# Side-chain swaps in a nanobody against a bacterial nucleotidyltransferase domain protein

The surface covered by this nanobody runs from a helix through a loop into a strand, and takes in the nearby C-terminus. It belongs to a bacterial polymerase beta nucleotidyltransferase domain-containing protein, and presents leucines among charged and polar groups.

Target sequence: MTPQHYPEDQLKADILSIAKKHFDLLTTKIFIFGSRATDKGDDRSDIDLGIESNPPISLDSLQKFKEELDNLNTLYTIDVVNFNQVSSEFNKVASQKKIYLN

Starting nanobody: QVQLVEYGGGSVQAGGYLRLSCVASGSVSRILVAGWYRQAPGKERELVASIFKDGDTFYADSVKGRFTISRDNAKNTVYLQMNSLKPEDTAVYYCAAIWTDRPGETYWGQGTQVTVSS

In silico complex, binder last:
Amino acid sequence: MTPQHYPEDQLKADILSIAKKHFDLLTTKIFIFGSRATDKGDDRSDIDLGIESNPPISLDSLQKFKEELDNLNTLYTIDVVNFNQVSSEFNKVASQKKIYLN
Amino acid sequence: QVQLVEYGGGSVQAGGYLRLSCVASGSVSRILVAGWYRQAPGKERELVASIFKDGDTFYADSVKGRFTISRDNAKNTVYLQMNSLKPEDTAVYYCAAIWTDRPGETYWGQGTQVTVSS
Repeated sequence: MTPQHYPEDQLKADILSIAKKHFDLLTTKIFIFGSRATDKGDDRSDIDLGIESNPPISLDSLQKFKEELDNLNTLYTIDVVNFNQVSSEFNKVASQKKIYLN
Repeated sequence: QVQLVEYGGGSVQAGGYLRLSCVASGSVSRILVAGWYRQAPGKERELVASIFKDGDTFYADSVKGRFTISRDNAKNTVYLQMNSLKPEDTAVYYCAAIWTDRPGETYWGQGTQVTVSS
């Protein structure tokens, strides 16, 4: 197994497979934002995942989701941001491009 | 545009059964995830059951062993078989779905009433 070059479609599928264990995917939206969403990053950039949910997700579910993501065999650092808790100014800038997984 | 419509609600006595259908109209792809929610008066809406593209299912503890979610992809229909109904199952039932070609968009039905008399 070659852990360093994860196909993008496989990475999205694996993130969703983890997410369904911890969140209601009908009400919790998971998306890529930041440099990877805008094509300003490169293959070595961190992956920024946003989570938005109504009702809000629990801290416990978020932490467990982060822990499972850390176990993925990938070169990427996956940073998770709970968009229910970001400032409106951050949201405005970050939401210029979102690539939804679900 | 896609619309979801629930069918099969009604009144039944405790111990009875009902089968709900959620039919999608419009041009849709494969279901990424679909599910049933319910809301009783004065209570928060709760997820009852969901089914994922890969066939995995989820059930709320209160309905495990009594309710079964299924789908017919050829008919773009999701079902909820509700057996051994109890008065506490009384609620408006809503279906919801996301399709693989429309990520970021959860579609909701308008709901169907289920009433279980003791």

All structures and effects on binding are computed, reflecting a prediction model's judgement of the interface rather than measurement. Numbering is sequential along each chain and follows no antibody scheme.

At the start, target Leu26 lies against binder Val33, Tyr37, Ala96, Ile98 and Thr106. CDR2 meets target Lys20, framework residues meet target Asp24, and CDR1 and CDR3 reach the target's terminal Asn102. Each candidate carries swaps in the binder and is compared with the parent, the best design so far.

## Asp56Gln + Thr106Glu

Asp56Gln + Thr106Glu gives a large predicted loss and is dropped. In the parent, Asp56 in CDR2 forms a salt bridge with target Lys20, while Thr106 in CDR3 hydrogen-bonds to target Lys29 and the Leu26 backbone. The candidate cannot be placed reliably. Glutamine lacks the charge and glutamate the hydroxyl, so either swap could be responsible.

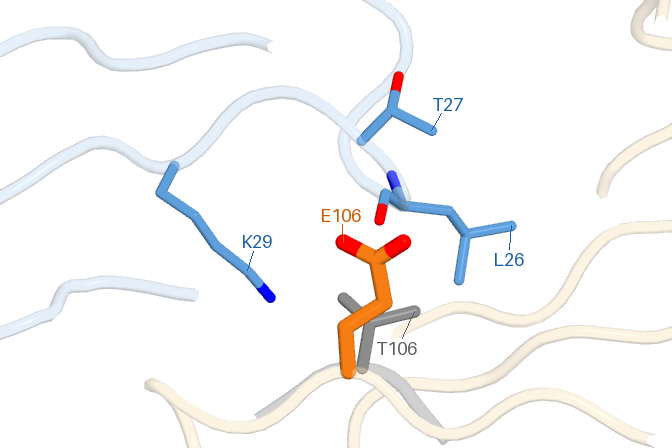
Thr106Glu is overlaid on the parent's pose near target Leu26, Thr27 and Lys29, with the old side chain gray, the new one orange and target residues blue. Only one of the repeated predictions is pictured each time, with dashes for its possible hydrogen bonds; the discussion ignores those that don't recur across predictions.

## Arg30Ser + Pro103Leu

A predicted gain makes Arg30Ser + Pro103Leu the new parent. Position 30 in CDR1 has no stable target contact with either residue. In CDR3, Leu103 rests against target Tyr100 and Asn102, as proline did. Leucine may fit better or free the backbone, but the contacts do not reveal which swap helps.

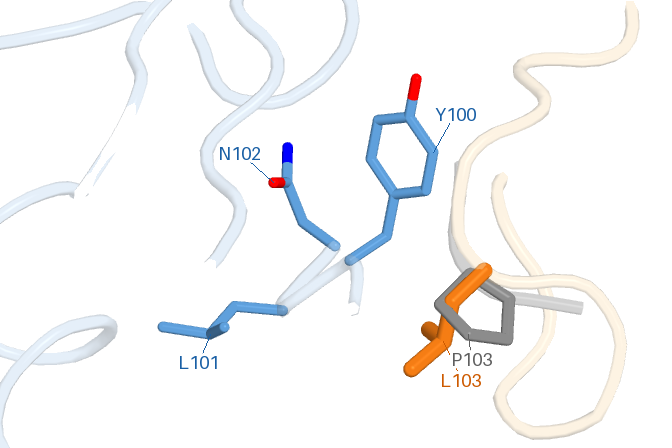
Pro103Leu is shown beside target Tyr100, Leu101 and Asn102.

## Leu32Ile

Leu32Ile causes a large predicted loss and is discarded. Leu32 in CDR1 lies against target Asn102, whereas the isoleucine candidate has no dependable binding mode. As the two residues are isomers, shape is the likely cause: branching next to the backbone may suit this loop poorly.

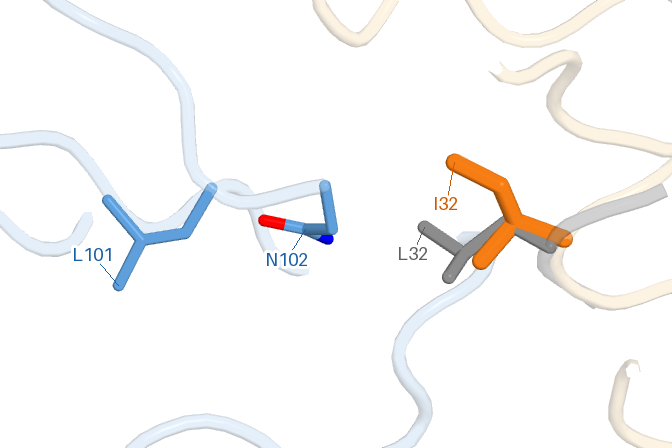
Leu32Ile is overlaid on the parent's pose near target Leu101 and Asn102.

## Val33Tyr + Gly104Trp

With Val33Tyr + Gly104Trp the predicted loss is large, and the parent stands. Val33 in CDR1 contacts target Leu26, and Gly104 in CDR3 shares a backbone-to-backbone hydrogen bond with target Asn102. No convincing complex remains, perhaps because neither close approach leaves room for an aromatic ring.

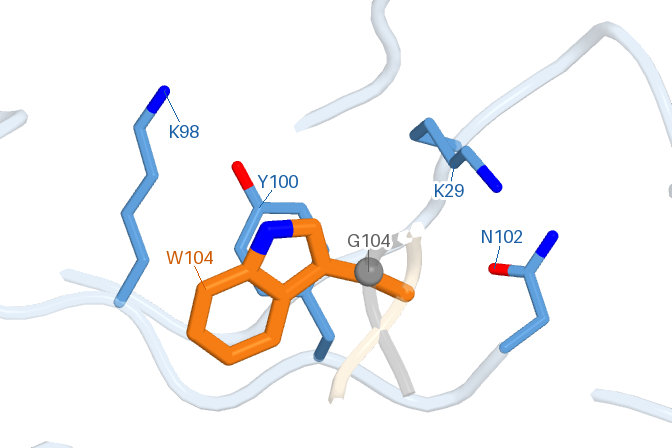
Gly104Trp appears on the parent's pose with target Lys29, Lys98, Tyr100 and Asn102.

## Phe52Trp + Ile98Asn

Phe52Trp + Ile98Asn is set aside after a large predicted loss. Phe52 in CDR2 covers target Lys20 and Leu25, and Ile98 in CDR3 spans target Leu26 and Asn102. The candidate's placement is uncertain. Tryptophan may be too bulky, or asparagine too polar beside the target leucine.

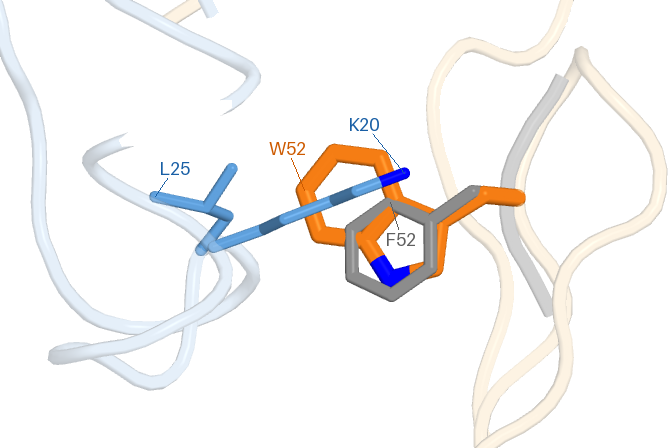
Phe52Trp is overlaid on the parent's pose near target Lys20 and Leu25.

## Leu32Tyr + Lys53Leu

Leu32Tyr + Lys53Leu brings a predicted gain, and both swaps are carried forward. Tyr32 keeps the contact with target Asn102, while position 53 in CDR2 has no lasting partner before or after. Binder Ala96 loses its packing against target Leu26. The ring may offer a broader contact surface, although an indirect effect of removing the lysine is also possible.

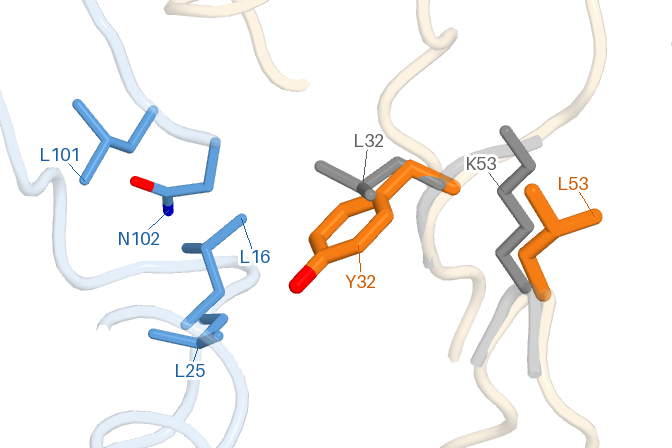
Leu32Tyr + Lys53Leu is shown with target Leu16, Leu25, Leu101 and Asn102.

## Asp56Trp + Ala96Met

A large predicted loss rules out Asp56Trp + Ala96Met. The binder docks differently, exchanging the salt bridge between Asp56 and target Lys20 for tryptophan contacts with target Gly34, Ser35 and Gln96. Binder position 96, in CDR3, goes from grazing target Leu26 to grazing target Val93. Lost charge or added bulk could disfavor the original site.

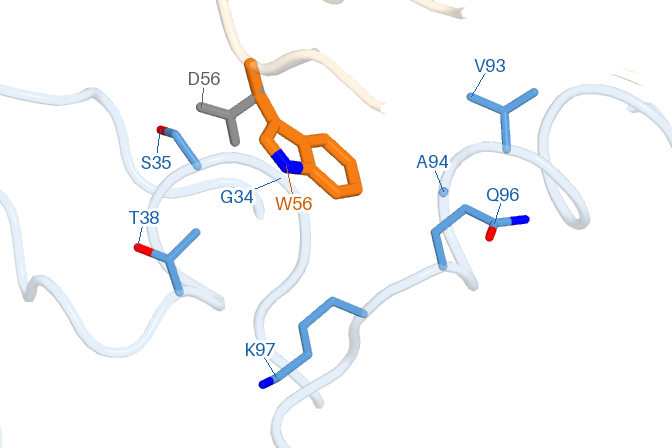
Asp56Trp is shown near target Gly34, Ser35 and Gln96, with the parent laid onto the candidate's pose.

## Ser50Arg

Ser50Arg leaves predicted binding about the same and is not retained. Ser50 in CDR2 only brushes target Leu26, whereas arginine packs against it and forms a salt bridge with target Asp24. The cost of desolvating and ordering a long, charged side chain may cancel the benefit of these contacts.

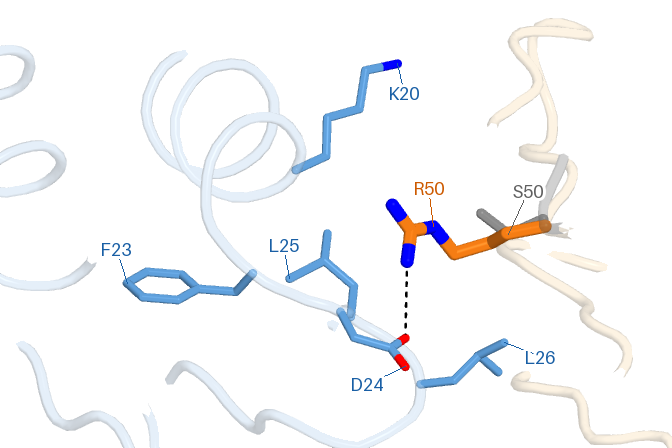
Ser50Arg is shown with target Lys20, Phe23, Asp24, Leu25 and Leu26.

## Tyr32Asp + Gly104Leu

For Tyr32Asp + Gly104Leu the prediction is a large loss, so the parent is kept. Both original residues meet target Asn102, Tyr32 by packing and Gly104 through its backbone, and the candidate finds no reliable pose. Aspartate may be unwelcome near the target's terminal carboxylate, or leucine may obstruct the backbone bond.

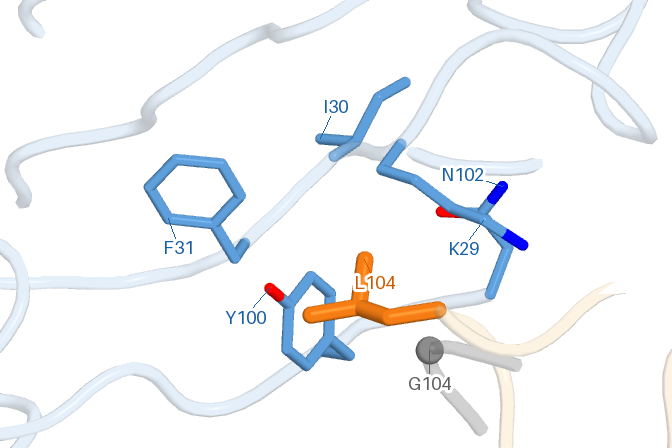
Gly104Leu appears on the parent's pose with target Lys29, Ile30, Phe31, Tyr100 and Asn102.

## Asp54Glu + Gly104Ser

Asp54Glu + Gly104Ser produces a large predicted loss and is dropped. Asp54 in CDR2 normally forms a salt bridge with target Lys20, and Gly104 bonds to target Asn102, but the new complex is poorly defined. Since charge is preserved, the difficulty may be glutamate's extra length, or a need for glycine's small size and backbone freedom.

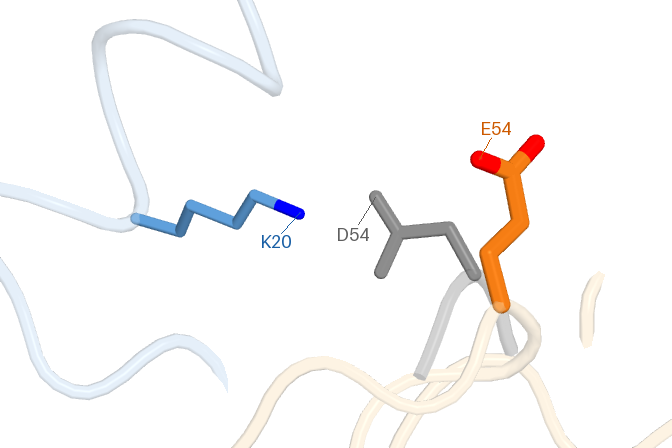
Asp54Glu is overlaid on the parent's pose beside target Lys20.

## Tyr32Asn + Ala97Gly

No appreciable change is predicted for Tyr32Asn + Ala97Gly, and the parent stays. Asn32 preserves the contact with target Asn102 and adds a hydrogen bond to the target's Leu101 backbone. Position 97 in CDR3 skims target Leu26 either way. Binder Val33 and Ala96 gain packing against target Leu25 and Leu26 respectively, while binder Tyr37 loses target Thr27. These shifts may offset one another.

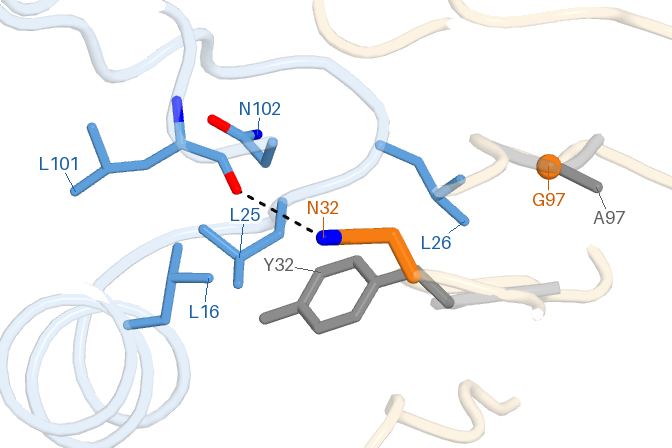
Tyr32Asn + Ala97Gly is shown with target Leu16, Leu25, Leu26, Leu101 and Asn102.

## Phe52Asp + Ala96Trp

Phe52Asp + Ala96Trp is rejected with a large predicted loss. No trustworthy pose emerges. Aspartate could in principle pair with target Lys20, but it removes the ring covering that lysine and target Leu25. Tryptophan may also be too large where alanine just reached target Leu26.

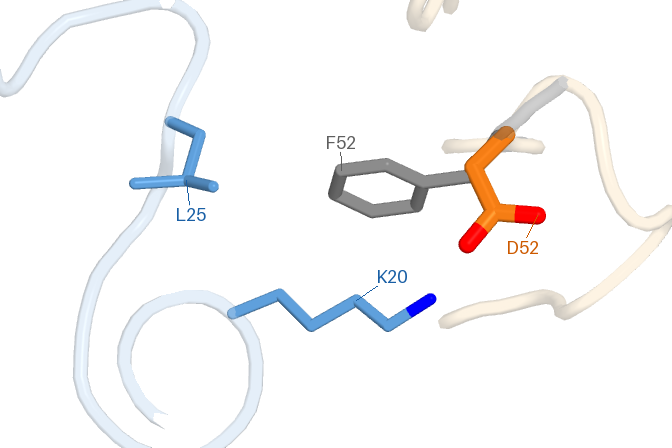
Phe52Asp appears on the parent's pose with target Lys20 and Leu25.

## Ala34Gln + Phe52His

A large predicted loss follows Ala34Gln + Phe52His, and neither swap is kept. The binder's position becomes uncertain. Ala34 in CDR1 lies at the edge of target Leu26, which glutamine might crowd, while histidine offers target Lys20 and Leu25 a smaller, more polar ring than phenylalanine did.

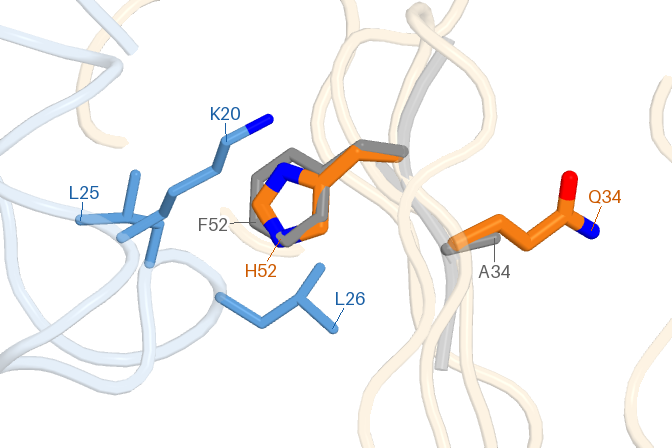
Ala34Gln + Phe52His is overlaid on the parent's pose near target Lys20, Leu25 and Leu26.

## Val33Ser + Gly104Ser

Val33Ser + Gly104Ser incurs a large predicted loss and is discarded. In an altered pose, Ser33 hydrogen-bonds to target Asp24 in place of valine's packing against target Leu26. Ser104 lacks glycine's backbone bond and only grazes target Leu16, Leu101 and Asn102. The new polar contact apparently cannot replace what is lost.

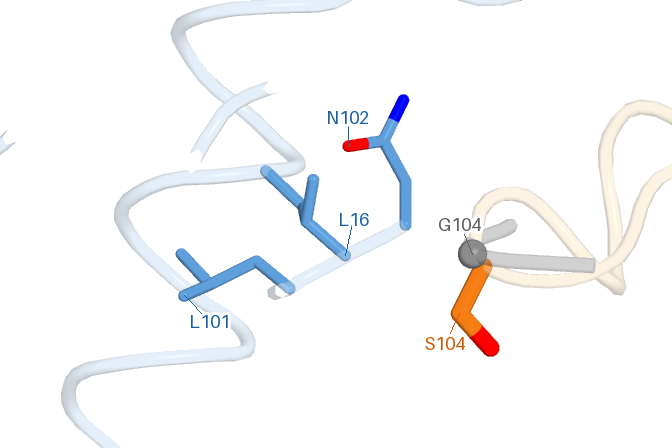
Gly104Ser is shown near target Leu16, Leu101 and Asn102, with the parent laid onto the candidate's pose.

## Asp56Asn + Ile98Val

Asp56Asn + Ile98Val leads to a large predicted loss, leaving the parent in place. Asparagine removes a charge facing target Lys20, and valine trims a carbon from the side chain against target Leu26 and Asn102. Both changes are conservative, yet the complex is no longer well defined, suggesting that at least one position is finely constrained.

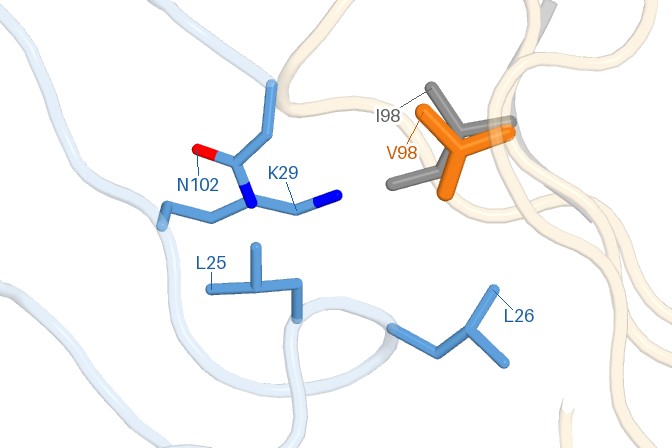
Ile98Val appears on the parent's pose with target Leu25, Leu26, Lys29 and Asn102.

## Phe52Tyr

Phe52Tyr yields a predicted gain and becomes the parent. Tyrosine covers target Lys20 and Leu25 just as phenylalanine did. Its hydroxyl may suit a partly exposed site, but no new hydrogen bond to the target appears to explain the gain.

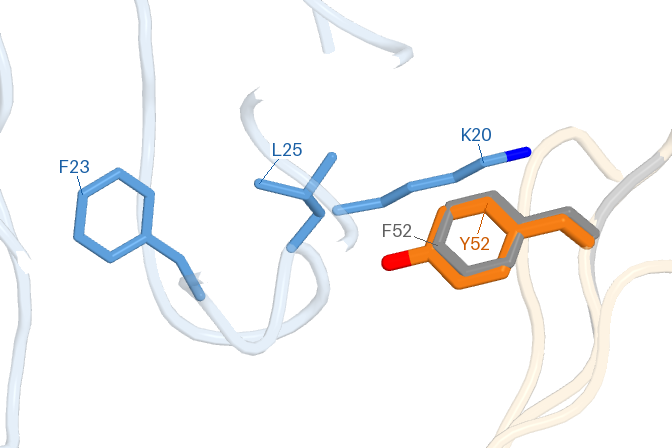
Phe52Tyr is shown beside target Lys20, Phe23 and Leu25.

## Tyr52Phe + Ile98Thr

Tyr52Phe + Ile98Thr gives a large predicted loss and is not adopted. The binder relocates: position 52 leaves target Lys20 and Leu25 for Gly34 and Lys97, and position 98 leaves target Leu26 and Asn102 for Phe90. Because Tyr52Phe merely restores the previous parent, the relocation points to Ile98Thr, probably through reduced nonpolar packing.

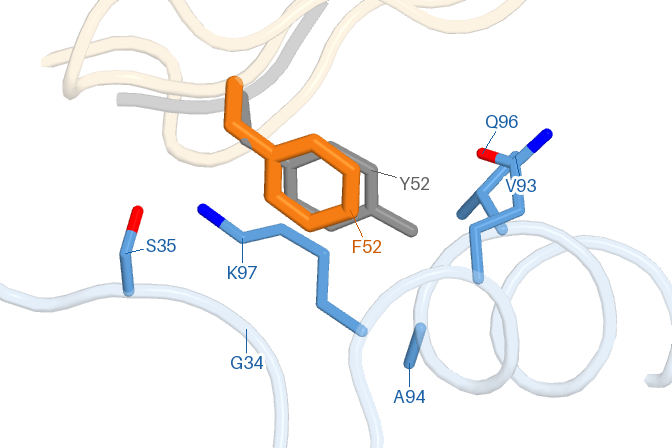
Tyr52Phe is shown near target Gly34, Val93 and Lys97, with the parent laid onto the candidate's pose.

## Arg30Ser + Leu32Tyr + Phe52Tyr + Lys53Leu + Pro103Leu

The best design combines these five swaps, with a large predicted gain over the start and a confidently modelled interface.

Final nanobody: QVQLVEYGGGSVQAGGYLRLSCVASGSVSSIYVAGWYRQAPGKERELVASIYLDGDTFYADSVKGRFTISRDNAKNTVYLQMNSLKPEDTAVYYCAAIWTDRLGETYWGQGTQVTVSS

In this model, binder Tyr32 rests against target Leu16, and binder Leu103 against target Asn102. Binder Phe58 and Trp108 contact target Lys20 and Thr27 respectively.

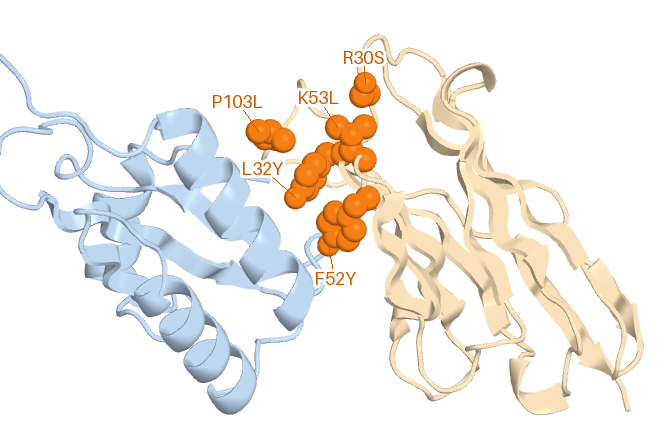
The whole final complex is shown with the target pale blue, the binder pale orange and the side chains that differ from the start as orange spheres.

The predictions favor a binder that surrounds target Leu26 with Val33, Tyr37, Ile98 and Thr106, combining nonpolar packing with hydrogen bonds to target Asp24, Lys29 and the Leu26 backbone. Against target Lys20 they favor aspartates at binder positions 54 and 56 and a six-membered aromatic ring at 52, preferably tyrosine. At the target's C-terminus they favor binder Gly104 for backbone pairing, with leucine accepted at 103 and leucine, tyrosine or asparagine at 32.

They argue against isoleucine at 32, replacing Gly104, shrinking Ile98 or making it polar, and neutralizing Asp56, although most of these cautions rest on paired swaps. Added polar contacts do not guarantee improvement: every predicted gain comes from swaps that preserve the existing binding mode.